Scientist: The target is the Mrr-like N-terminal domain-containing restriction system protein from Lactobacillaceae: MSGFAKMTTYKKEEFLEKEILNYLQKIHQPATRTQIAEYLVKNTDSIPNDSLKYVTSKKTGREYVPFMNRLSFAITSLRKAQLIDHPKRGTTVLTKLGQDINPDNEKYIHKLVMKGWAKL

The starting nanobody, numbered sequentially along its chain, is: QVKLEESGGGSVQAGGSLRLSCAASGHTSGRPVMGWFRQVPGKEREGVARILPRYSYTWYADSVRDRFTISQDNAKNTVYLQMNSLKLEDTAIYYCTLFQMWRDGDLIEEEVWGQGTQVTVSS

Predicted starting complex, target first:
């Protein structure tokens, strides 16, 4: 079982928050949620190659992509932390703080995300 | 649709205690963020306390730290605010709040507010 697949739901989101920041800092341009997802699955050894396959919800019977749910929560957490923004629908960009932050500083990112969710 | 029912407000002398309750009914996600705001008439609302289930973390405004305690009963979707050592400055309308996210094709964010409960502290 891959490293990502073993993670709890919240640990998956923390992992993705870091990897999203790494990607956006690397490309220095806006990205869609789909672009982020495709890059991370292709380029991250711990994420299974088939992570973008649809599965059927036992609760609703509808097809969905579980990885995209985890990614969407991670993106929202980064926005709450003021590390990213959505200047237009479907587009994600780094803020100045997001450009300057060290993605390896997991405790600081954790604090910003927690504070962002608390302020509502 | 989610509804919030607040209770426990009232009048108390300074130094006294009150316990506010807020019950959420209707469709909730497995990870709603719940908390309390307050508003003194003529002033902006301010956050008082929140519970963040992801981090097992409670947040408090500095003005209430060590006097107020937020807690949650997950079995009943109920959040509580225990208010001890109340001061005149704590007089306000207290609002329960709930924020959640879920997907139904698109990502949906939902923010719900209670009607408010008055807390009045007198000397």
């Amino acid at each position: 079982m891959s490293g990502f697949a073993k993670m709890t739901t919240y640990k998956k989101e923390e992992f993705l928050e870091k990897e999203i920041l790494n990607y956006l800092q690397k490309i220095h341009q806006p990205a869609t949620r789909t672009q982020i997802a495709e890059y991370l699955v292709k380029n991250t050894d711990s994420i299974p190659n088939d992570s973008l396959k649809y599965v059927t919800s036992k609760k609703t019977g509808r097809e969905y992509v579980p990885f995209m749910n985890r990614l969407s929560f991670a993106i929202t957490s980064l926005r709450k932390a003021q590390l990213i923004d959505h200047p237009k629908r479907g587009t994600t960009v780094l803020t100045k703080l997001g450009q300057d932050i060290n993605p390896d500083n997991e405790k600081y990112i954790h604090k910003l995300v927690m504070k962002g969710w608390a302020k509502l | 649709q989610v509804k919030l029912e607040e209770s426990g407000g009232g009048s108390v002398q300074a130094g006294g205690s009150l316990r506010l309750s807020c019950a959420a009914s209707g469709h909730t996600s497995g990870r709603p963020v719940m908390g309390w705001f307050r508003q003194v008439p003529g002033k902006e609302r301010e956050g008082v306390a929140r519970i963040l289930p992801r981090y097992s973390y409670t947040w408090y405004a500095d003005s209430v730290r060590d006097r107020f305690t937020i807690s949650q009963d997950n079995a009943k979707n109920t959040v509580y605010l225990q208010m001890n050592s109340l001061k005149l400055e704590d007089t306000a309308i207290y609002y329960c709040t709930l924020f959640q996210m879920w997907r139904d094709g698109d990502l949906i964010e939902e923010e719900v507010w209670g009607q408010g409960t008055q807390v009045t502290v007198s000397s």

Colleague: All structures and outcomes here come from computation, not from experiment.

Scientist: Is binding lost with the binder edits R31D/R54I/E109F?

Colleague: Yes, predicted binding declines. Binder R31 forms a salt bridge with target E13, binder R54 with target E13 and E17, and binder E109 with target R79. The edits remove or reverse these binder charges, and no reliable pose emerges. Lost charge pairing is a likely cause, though no single edit can be blamed.

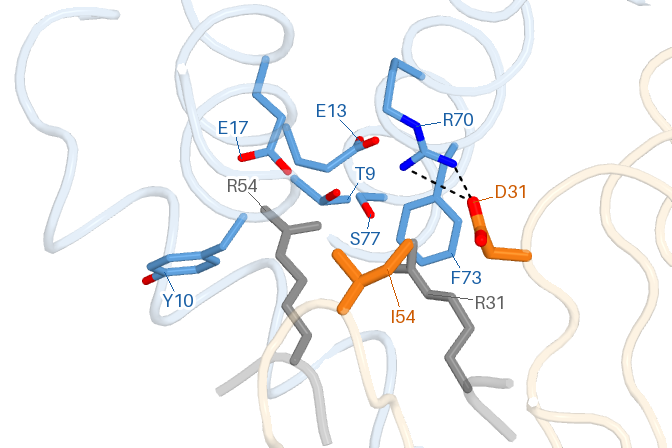
R54I/R31D near target E13, E17 and R70, with old side chains gray, new ones orange and target residues blue. In every panel, a dashed line is a polar contact in that particular model; the text counts only contacts that most of the models share.

Scientist: Does Y55F give better affinity than the starting design, our reference?

Colleague: Yes, better predicted affinity, so it becomes the reference. This CDR2 tyrosine rests against target H110, V113 and M114. Phenylalanine keeps those contacts and adds target W117, suggesting that this largely nonpolar helical patch prefers the ring without its hydroxyl.

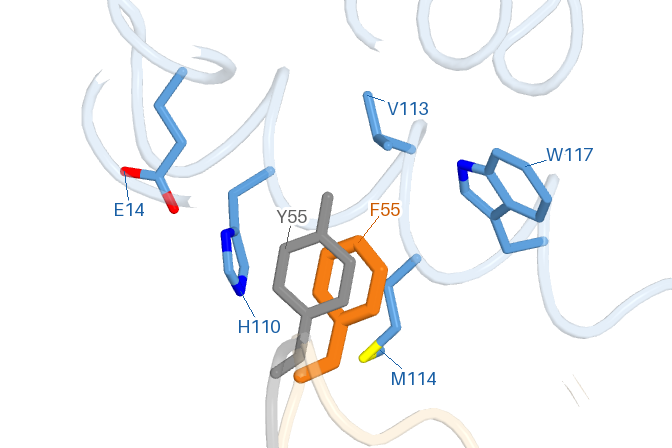
Y55F beside target H110, V113, M114 and W117.

Scientist: Consider M101L. Does it raise, lower or preserve binding?

Colleague: It raises predicted binding and is kept. This CDR3 position still meets target S72, F73 and T76 but leaves W117. The less flexible leucine may fit that helix better. Binder R31 also loses both its bridge to target E13 and its closeness to the like-charged target R70, so the cause is uncertain.

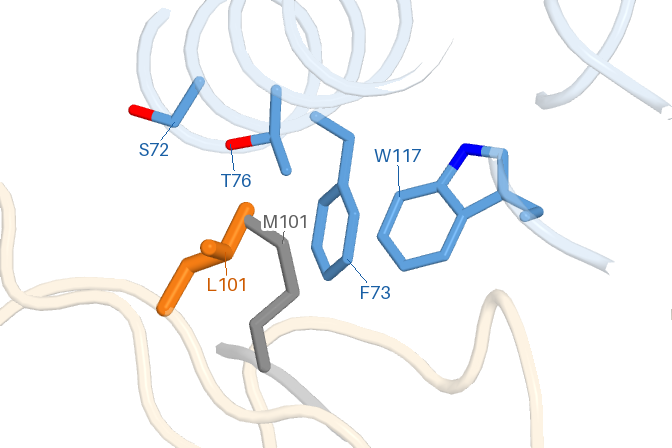
M101L with target S72, F73, T76 and W117.

Scientist: Is binding lost with G30R/P32I?

Colleague: Yes, predicted binding falls steeply. In CDR1, G30 grazes target F73 and P32 lies against target W117. The edited binder cannot be placed with confidence. Glycine and proline both shape backbones, so replacing them may distort the loop.

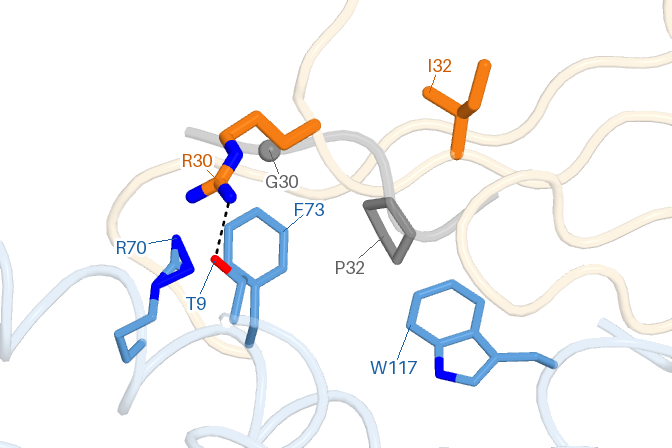
G30R/P32I with target R70, F73 and W117.

Scientist: Does G30R alone give better affinity than the reference?

Colleague: No, poorer predicted affinity. The new arginine sits near target R70, as does binder R31, which regains its bridge to target E13. Crowding three positive charges probably outweighs that gain.

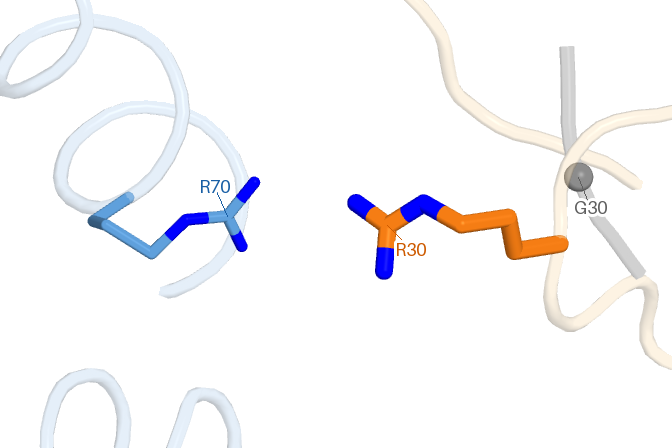
G30R near target R70, with the old binder laid onto the new pose.

Scientist: Consider T28I/G30R/V33S. Does binding rise, fall or hold?

Colleague: It is predicted to rise, and all three edits carry forward. Binder R30 remains near target R70, but now lies against target Y10 and F73 and pairs with E13. Binder I28 just brushes target K59, while S33 touches target W117 less than valine did. The accompanying edits may let the arginine settle more favorably, though their roles cannot be separated.

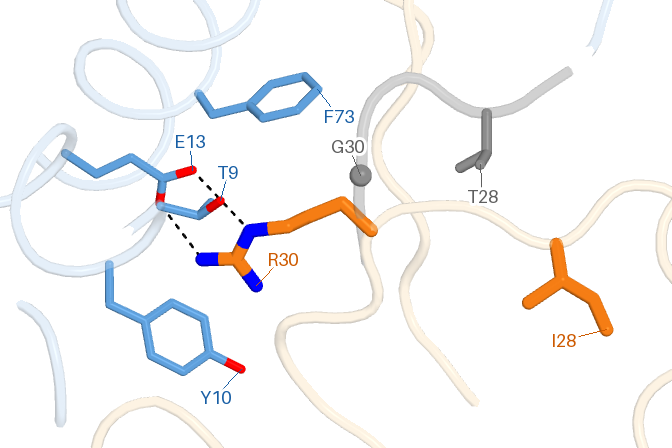
G30R/T28I with target Y10, E13 and F73.

Scientist: Is binding lost with R31I/R103F?

Colleague: No, predicted binding improves, making this the reference. Binder position 31 has no lasting contact before or after. In CDR3, R103 sits close to the like-charged target R33; phenylalanine instead leans on that residue and target M68, with a backbone hydrogen bond to target N69. Trading repulsion for packing plausibly helps, but neither edit is tested alone.

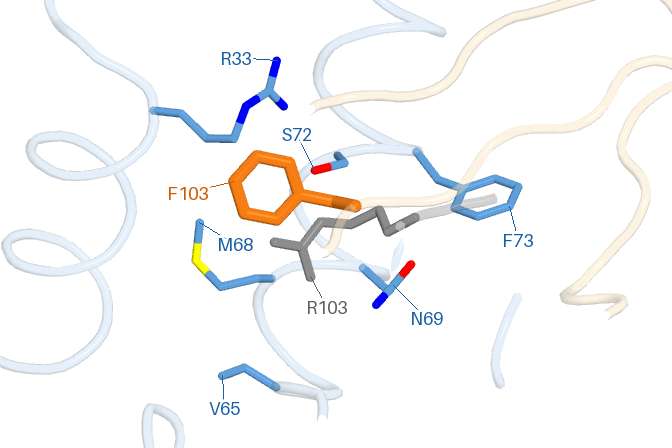
R103F with target R33, M68 and N69.

Scientist: Does R54I give better affinity than the reference?

Colleague: No, far poorer predicted affinity. Isoleucine keeps the contact with target Y10 and adds F73, but cannot form the arginine's salt bridges to target E13 and E17. Nonpolar contact seems a poor substitute beside this acidic pair.

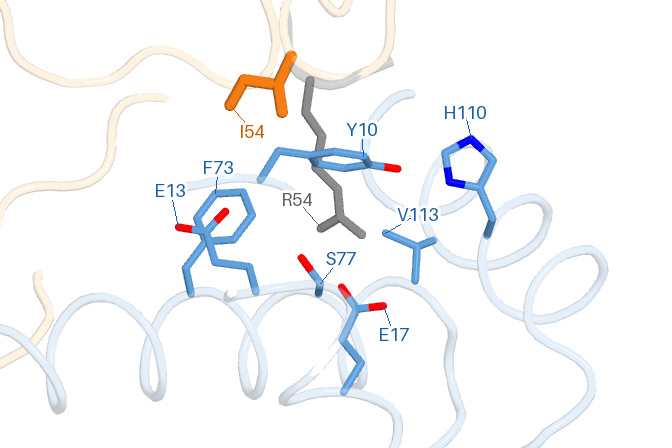
R54I with target Y10, E13, E17 and F73.

Scientist: Consider R50K/R54A/F55Y. Does it raise, lower or preserve binding?

Colleague: It greatly lowers predicted binding. Binder K50 gains a hydrogen bond to the backbone of target A118, and binder Y55 adds contact with target W117. However, alanine gives up the bridges to target E13 and E17, and tyrosine undoes an earlier gain. Both probably contribute.

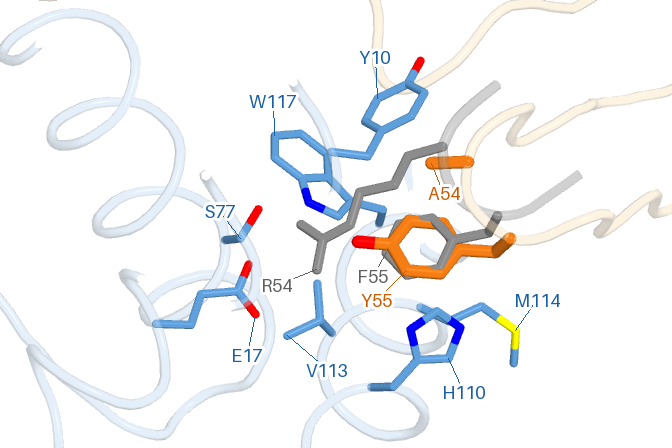
F55Y/R54A with target Y10, E17, M114 and W117.

Scientist: Is binding lost with L52T?

Colleague: Yes, modelled binding drops sharply. Threonine still touches target W117 and A118, but is smaller and more polar than leucine. Nearby, binder R54 swaps target E13 and E17 for E14. The leucine may both cover a nonpolar patch and help position CDR2.

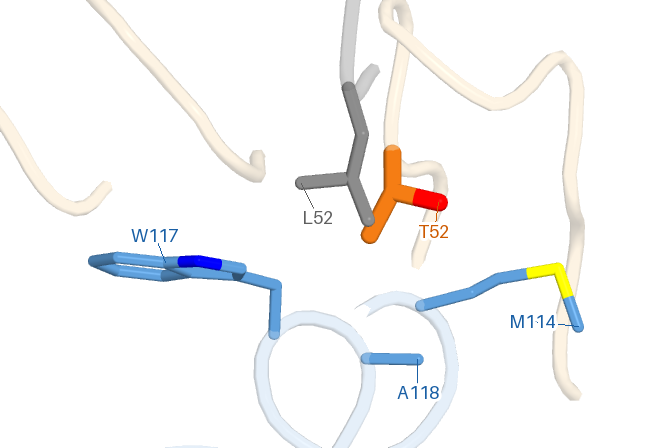
L52T with target M114, W117 and A118.

Scientist: Does R30L/P32M/R54Q improve on the reference's affinity?

Colleague: No, predicted affinity is much poorer, with no dependable pose. Both binder arginines that pair with the target's glutamates become neutral, and the proline against target F73 and W117 is gone. Any of these losses could matter.

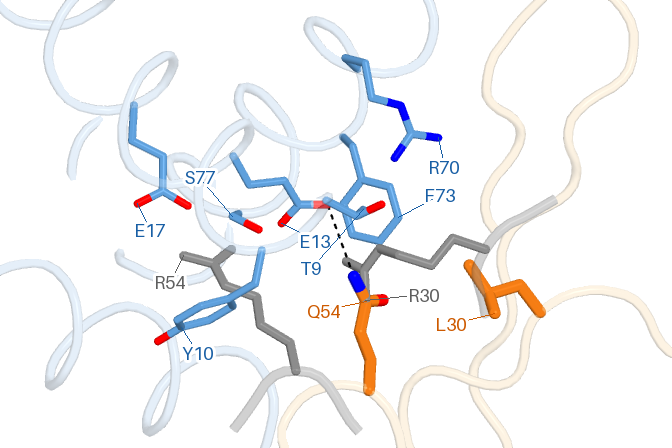
R54Q/R30L with target Y10, E13, E17 and F73.

Scientist: Consider H27R/R50Y/F55I. Does binding rise, fall or hold?

Colleague: Predicted binding falls a long way, and the pose shifts. Binder position 27 leaves target T60, position 50 moves from target L120 to W117, and position 55 abandons target H110, V113 and M114 for T9 and Y10. Binder R30 also loses its bridge to target E13. The missing ring may have anchored CDR2, though all three edits could contribute.

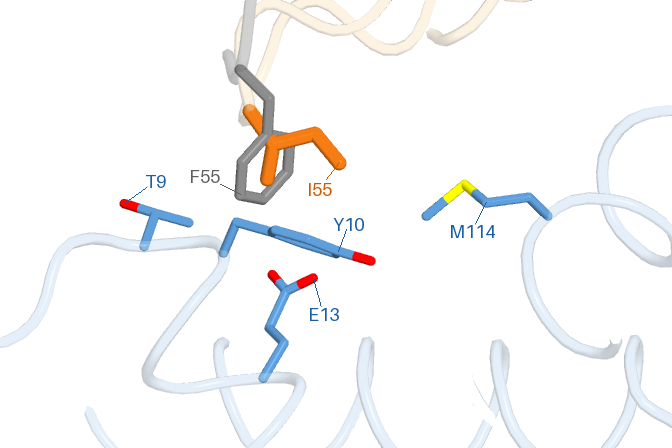
F55I with target T9, Y10 and M114, the old binder overlaid on the new pose.

Scientist: Is binding lost with R30L/F55M?

Colleague: Yes, the predicted loss is large, again in a shifted pose. Binder L30 meets target N69 and F73 but cannot pair with E13. Binder M55 trades target H110 and V113 for Y10 and W117, while binder R54 leaves target E17 and approaches the positive R70. The original charge and ring together seem to keep the binder aligned.

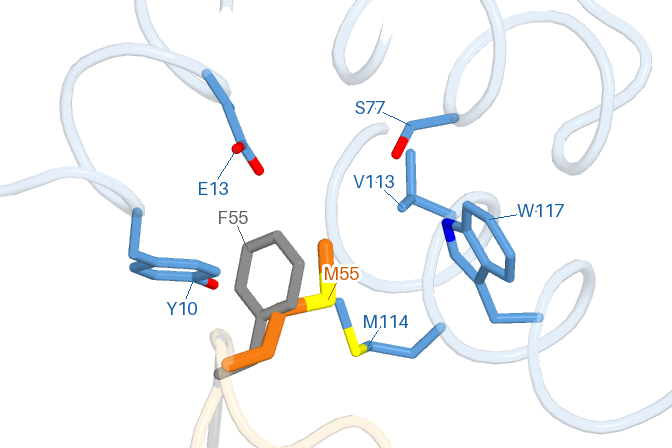
F55M with target Y10, M114 and W117, the old binder overlaid on the new pose.

Scientist: Does R54N/L101M/W102S give better affinity than the reference?

Colleague: No, far poorer computed affinity, and no trustworthy pose. The edits remove binder R54's salt bridges, reverse the earlier leucine gain, and take away the tryptophan resting on target Y64 and N69. CDR2 and CDR3 probably both suffer.

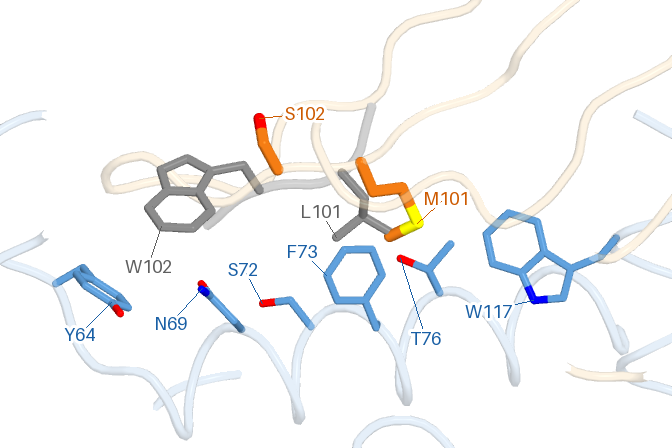
L101M/W102S with target Y64, N69, F73 and T76.

Scientist: Consider P32M/L107Q. Does it raise, lower or preserve binding?

Colleague: It strongly lowers predicted binding. Binder Q107 hydrogen-bonds to target T76, whereas leucine only skims target R33 and S72. But binder position 32 loses target F73, and binder W102 loses target Y64 and N69. One new hydrogen bond apparently cannot offset the disturbed packing.

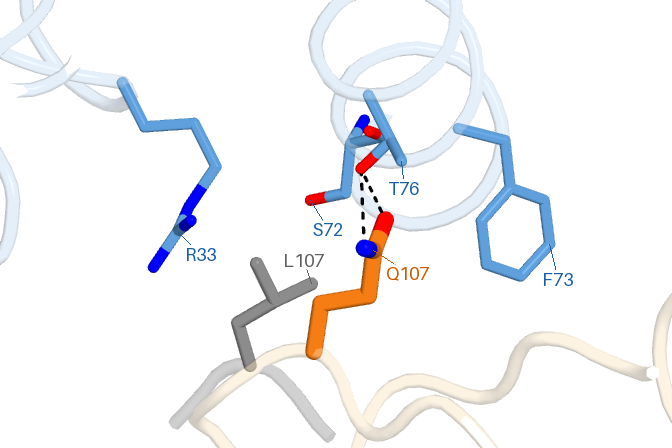
L107Q with target R33, S72 and T76.

Scientist: Is binding lost with R30G/R54L/Y57R?

Colleague: Yes, predicted binding declines severely, leaving the pose uncertain. Both arginines facing the target's glutamates disappear, and a charge replaces the ring on target M114 and A118. The chemistry looks mismatched at both patches.

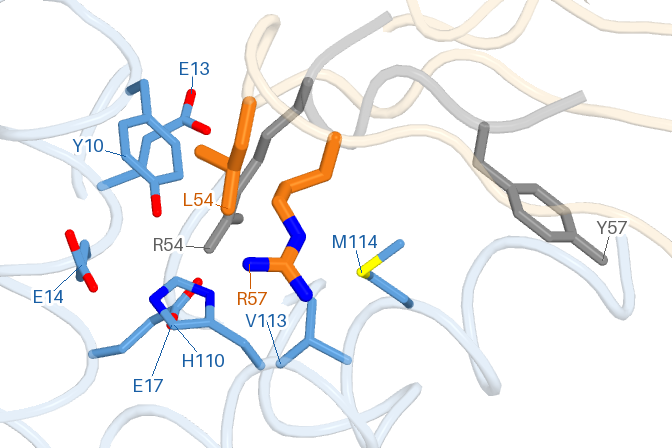
R54L/Y57R with target E13, E17 and M114.

Scientist: Does S29G give better affinity than the reference?

Colleague: No, poorer predicted affinity. Serine lightly touches target F73, while glycine makes no lasting contact, and binder P32 also loses that target residue. A more flexible CDR1 is possible, but these small contact changes do not clearly explain the result.

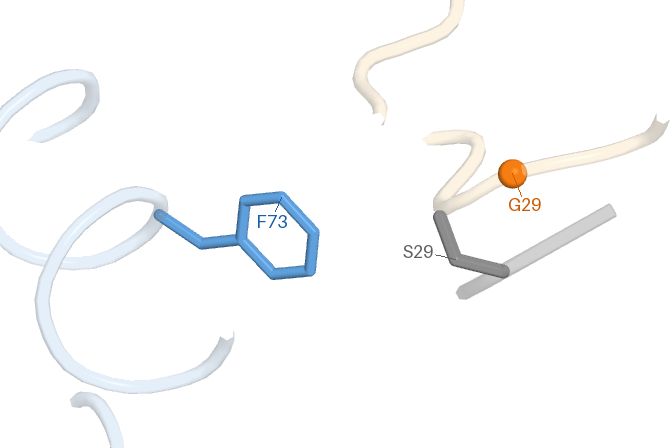
S29G near target F73.

Scientist: Consider P32V/L101E. Does binding rise, fall or hold?

Colleague: It is predicted to fall heavily. Binder V32 keeps target W117 but loses F73. Binder E101 loses target S72 and T76 and sits against target F73 and W117. Placing a carboxylate among these rings is probably costly, though the lost proline may matter too.

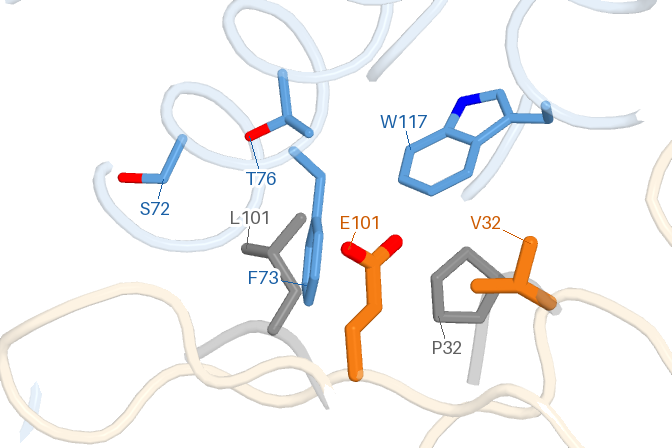
L101E/P32V with target S72, F73, T76 and W117.

Scientist: Which design is best overall?

Colleague: The one carrying T28I/G30R/R31I/V33S/Y55F/M101L/R103F, with a confidently modelled interface and far better predicted binding than the start: QVKLEESGGGSVQAGGSLRLSCAASGHISRIPSMGWFRQVPGKEREGVARILPRFSYTWYADSVRDRFTISQDNAKNTVYLQMNSLKLEDTAIYYCTLFQLWFDGDLIEEEVWGQGTQVTVSS

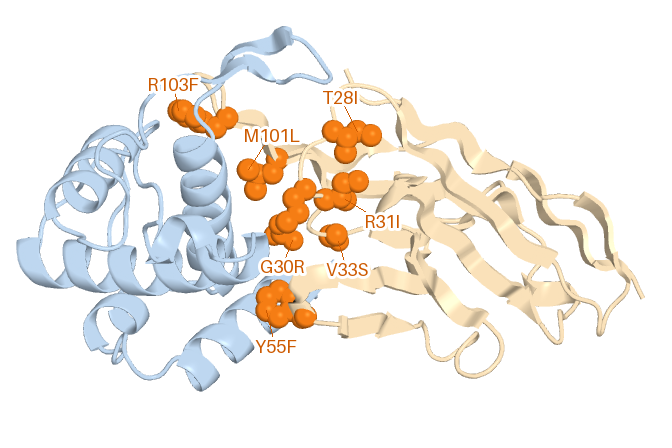
The final complex, with the target pale blue, the binder pale orange and side chains that differ from the start as orange spheres.

Scientist: What does this target want from a binder?

Colleague: The predictions favor arginine at binder position 54, facing target E13 and E17. A second at position 30 is favored alongside I28 and S33, where it reaches target E13, but not as a lone edit.

Elsewhere they mostly favor nonpolar and aromatic side chains: binder F55 and L52 along the target helix from H110 to A118, binder L101 against target F73 and T76, and probably binder F103 beside target R33 and M68. Binder P32, W102 and E109 also carry contacts, although they change only in combined edits.

The predictions argue against neutralizing binder R54, crowding positive charge near target R70, putting polar side chains at binder positions 52 or 101, and replacing binder P32 or loosening CDR1 with glycine at 29.